# Side-chain chemistry at a minibinder interface with phosphinothricin N-acetyltransferase

Target, phosphinothricin N-acetyltransferase from Victivallis vadensis: MKQNEFHIRLATPNDGGSVAEIYNHYIANSTATFAEEPYPPEKMAEKIRRIREEHGVYLLVEAGDGAVAGFACADAFRNLGANRLAELSIYFAPPYTGRGWGEPLLKQLIAELRNDRFYAGLMAVITADNGPSLRFHRRFGFLDAGQWKNAACKHSRWCDVQVLQFPLFTPVP

Starting minibinder, 73 residues: MEEPIDFSGLVNYENPEDDLEFIETLLGNTLSVYEEAIEEGDDPDDVELYYENYQEAARLVEELREYIEEEEQ

The target site spans helices and strands, with basic residues (K107, R114, R135, R138, R139) beside hydrophobic ones (I110, F140, L143, F166, P167, L168). The binder meets it with an N-terminal loop and two helices. All structures here are computed, so every effect on binding is a prediction rather than a measurement. Each variant mutates the incumbent, the best binder so far, and is compared with it.

## The N-terminal loop and helix 1

N12T is predicted to leave the stability of the complex about unchanged. In the binder's loop, N12 hydrogen-bonds to target N115, whereas threonine finds no lasting partner, and binder L49 picks up packing against target R139. The hydrogen bond seems dispensable, but the mutation is not retained.

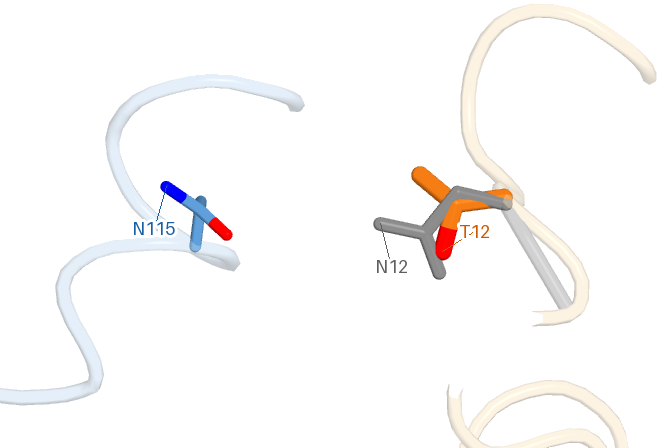
N12T beside target N115, with the old side chain in gray, the new one in orange and target residues in blue. These views use one predicted model apiece and draw its polar contacts as dashes; the text counts only contacts that most of the models share.

The calculation is likewise indifferent to V33I, and the incumbent stands. On helix 1, valine rests against target R138; the larger isoleucine also reaches target G141 and L143, without evident benefit.

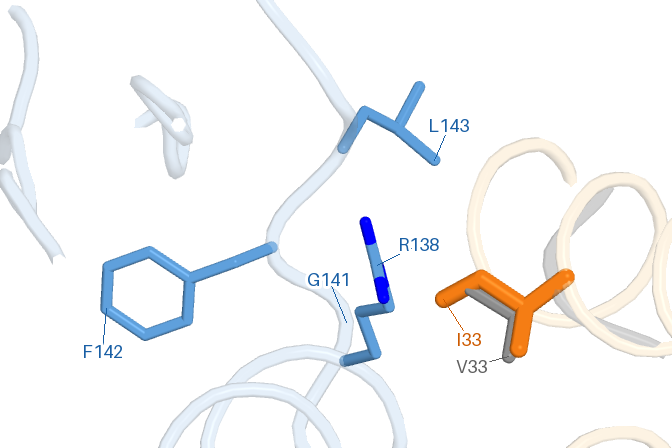
V33I with target R138, G141, F142 and L143.

E21G+E40R is predicted to stabilize the complex and becomes the incumbent. Both mutations lie in helix 1. Glycine gives up the glutamate's hydrogen bond to target T170. Position 40, previously without a steady contact, now forms a salt bridge with target D144 and packs against target R138 despite their like charges. Binder F7, S32 and L49 also gain packing on target F140, L143 and R139, respectively. The salt bridge is a plausible cause, though neither mutation is tested alone.

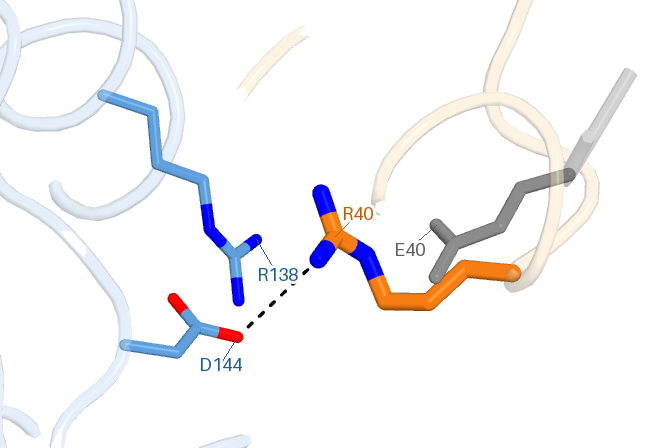
E40R with target R138 and D144.

## The middle of helix 1 and the face of helix 2

F22L+Y50T is strongly disfavored by the calculation. On helix 1, F22 lies against target R114, F166 and L168; leucine keeps R114 but trades the other two for P167. On helix 2, threonine loses the tyrosine's packing against target R138 and R139. Binder S32's packing and R40's salt bridge also disappear. Both aromatic rings may supply surface that smaller residues cannot.

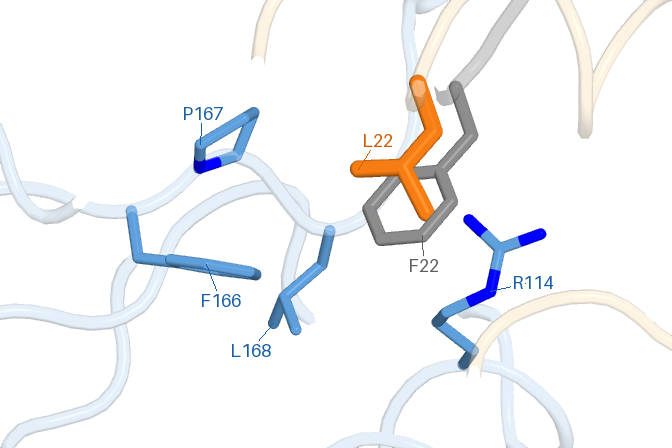
F22L with target R114, F166, P167 and L168.

E2I+L26T is expected to hurt severely, and the model yields no reliable binding arrangement. In the incumbent, loop residue E2 only grazes target R139, while L26 on helix 1 packs against target F166. A short, polar threonine would suit that aromatic neighbor poorly, although the lost charge at position 2 may contribute.

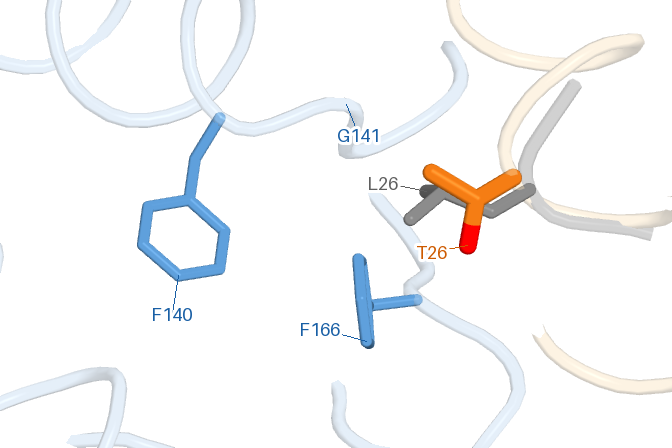
L26T with target F140, G141 and F166.

N53W alone is predicted to destabilize the complex greatly. The asparagine, on helix 2, hydrogen-bonds to the backbone of target R139; with tryptophan, the binder cannot be placed with confidence. A bulky ring probably does not fit where a compact amide approaches the target's main chain.

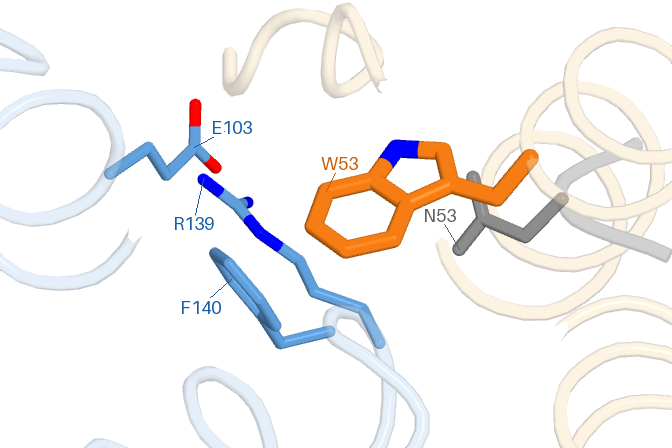
N53W with target E103, R139 and F140.

The calculation also heavily disfavors F22M+L26P, which has no dependable docked structure. Both original residues pack against target F166. Methionine lacks phenylalanine's flat, rigid surface, and proline removes a backbone hydrogen-bond donor within helix 1, so either change could be responsible.

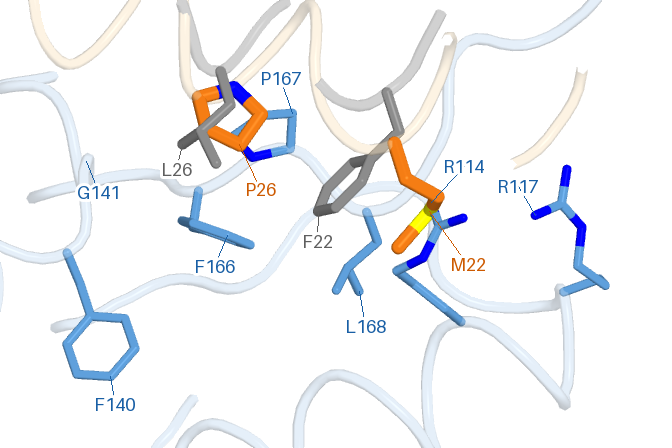
F22M+L26P laid onto the incumbent's pose, with target residues including R114, F166 and L168.

For L10W+F22H, the prediction is again a large destabilization, with the binder's position left uncertain. Loop residue L10 normally nestles against target K107 and I110, where tryptophan may be too large. Histidine keeps a ring at position 22, but a smaller, more polar one that may match target F166 and L168 poorly.

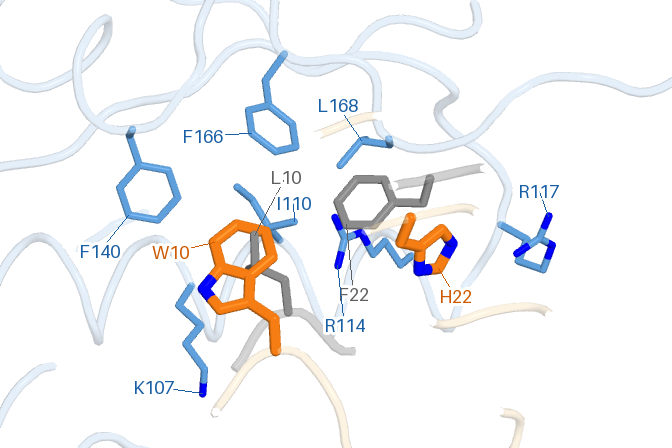
L10W+F22H with target residues including K107, I110, F166 and L168.

## The loop backbone and the flanks of the helices

D6P is expected to hurt. This loop position keeps its backbone hydrogen bond to target K107, but binder F7 loses its packing on target F140, and S32 on target L143. Proline may constrain the loop unfavorably, while also removing a negative charge near the lysine.

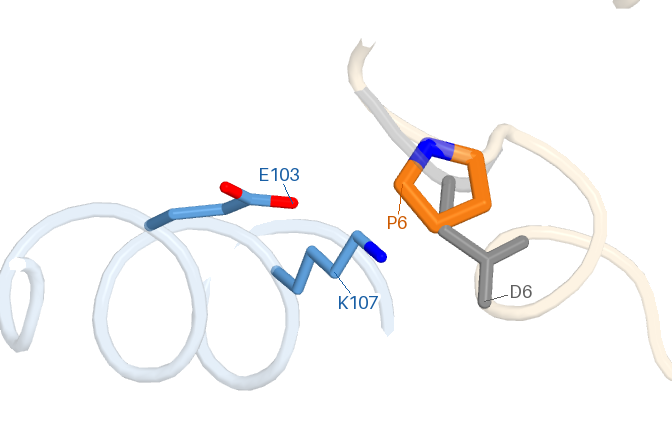
D6P with target E103 and K107.

T25A is favored by the calculation and joins E21G+E40R in the incumbent. Alanine packs against target P167 as threonine did, and binder N29 gains a hydrogen bond to the backbone of target Q165. Small and well suited to a helix, alanine may let helix 1 settle closer to the target's strand.

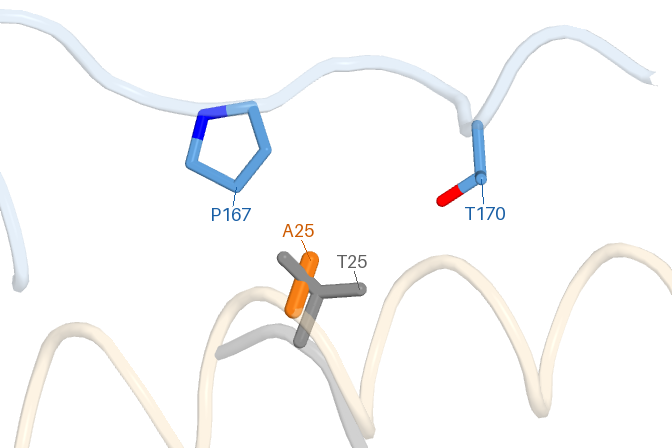
T25A with target P167 and T170.

R40N+L49V is predicted to destabilize the complex. Asparagine loses the arginine's contacts with target D144 and R138, while valine on helix 2 still packs against target R139. Binder L10 gains a backbone hydrogen bond to target R114, but N29's bond to target Q165 goes, as does some packing by binder V33 and Y50. The result fits a useful role for R40 without isolating it.

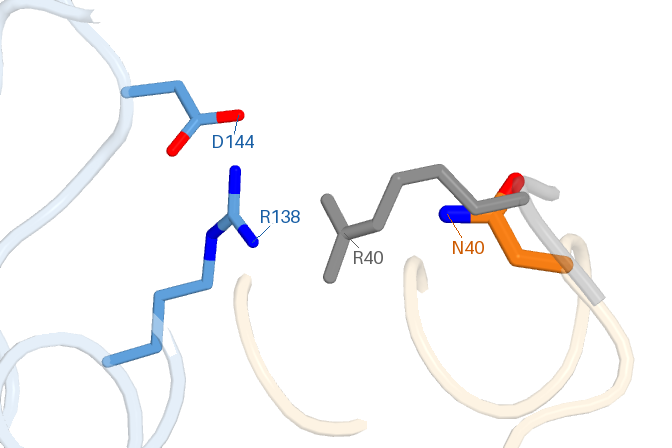
R40N with target R138 and D144.

I5L+D6E, a conservative pair in the loop, is disfavored by the calculation. Leucine retains isoleucine's packing on target E103, R139 and F140, and the backbone at position 6 still bonds to target K107. The mutated residues' own contacts do not explain the result, but, as with D6P, binder F7 comes away from target F140.

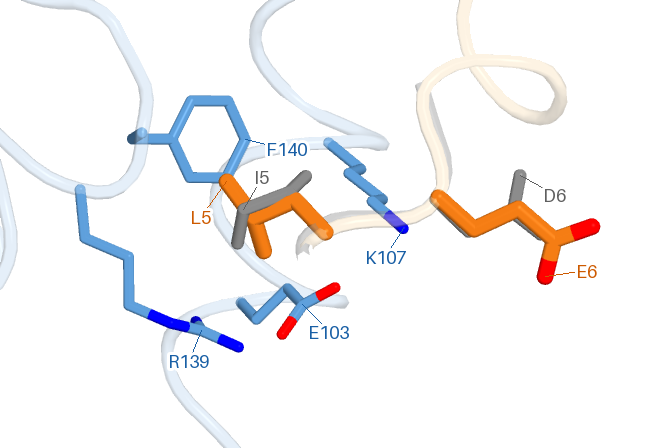
I5L+D6E with target E103, K107, R139 and F140.

## The loop and the start of helix 1

F7Y+D18A is expected to help, and both mutations are carried forward. In the loop, tyrosine preserves the packing on target F140 and adds a hydrogen bond to its backbone, presumably through the hydroxyl. On helix 1, alanine surrenders the aspartate's salt bridges with target R114 and R117, merely brushing the latter. Binder L10 gains a backbone hydrogen bond to target R114, while Y50 loses contact with target R138. The new bonds may outweigh these losses, though the mutations' contributions cannot be separated.

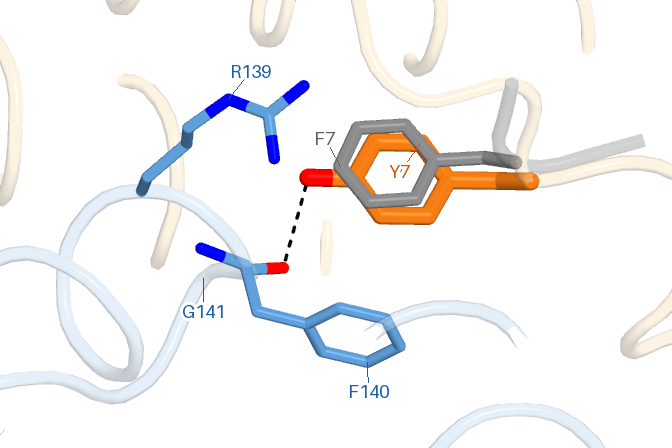
F7Y with target R139, F140 and G141.

G9P is essentially neutral in the calculation and is not adopted. Glycine and proline both make only glancing contact with target A111, and the loop appears to tolerate rigidity here.

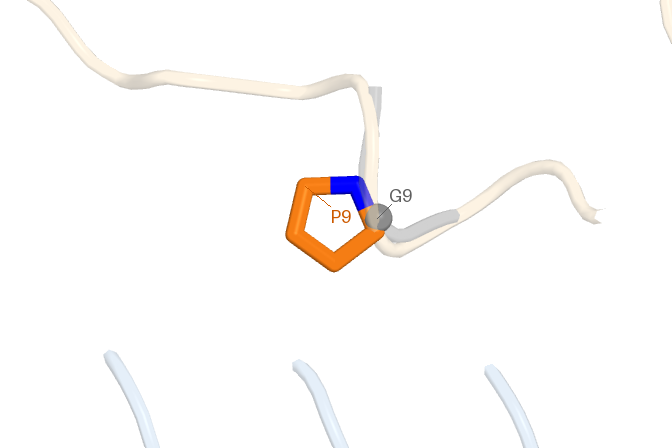
G9P, with no target residue near enough to be drawn.

D6Y+F22I is expected to hurt greatly and gives no credible model of the complex. In the incumbent, D6 bonds through its backbone to target K107, and F22 covers target R114, F166, P167 and L168. Branched isoleucine may fill that patch poorly, while tyrosine replaces a small acidic loop residue with a bulky neutral one.

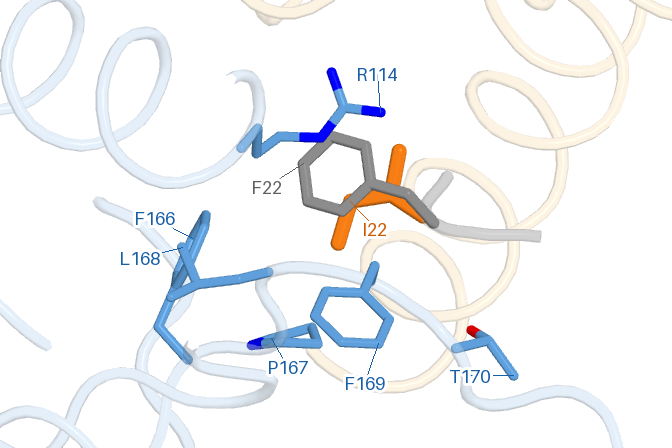
F22I with target residues including R114, F166, P167 and L168.

## What the target asks of a binder

The best design carries F7Y+D18A+E21G+T25A+E40R: MEEPIDYSGLVNYENPEADLGFIEALLGNTLSVYEEAIERGDDPDDVELYYENYQEAARLVEELREYIEEEEQ

It is strongly favored over the starting binder by the calculation, and its interface is modelled with confidence.

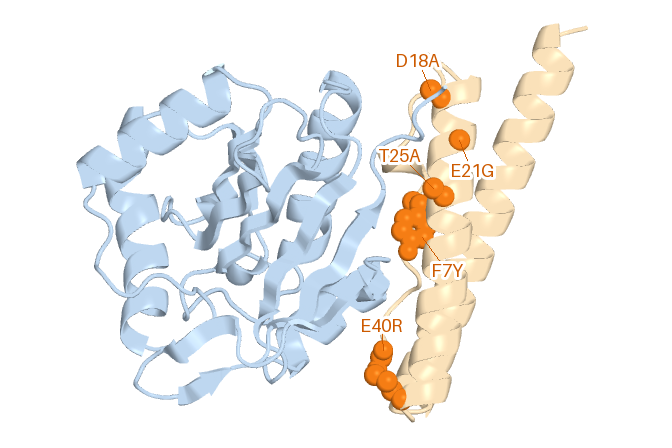
The final complex, with the target in pale blue, the binder in pale orange and side chains that differ from the start as orange spheres.

The predictions favor a hydrophobic center, with binder F22 and L26 against the patch around target F166 and a small alanine at position 25 facing target P167. In the loop, they favor keeping I5, D6 and L10, with tyrosine at position 7 to both pack against and hydrogen-bond to target F140. On helix 2, compact, polar N53 suits the backbone of target R139, with L49 and Y50 packed alongside.

The favored design matches charges locally: binder E2, D19 and D46 meet target arginines, while R40 meets target D144. The side-chain bonds of binder N12, D18 and E21 appear expendable.

The predictions argue against tryptophan at position 53 and proline at position 6. They also discourage replacing F22 or L26, although those positions are only ever mutated in pairs, so the cost of each replacement alone remains unknown.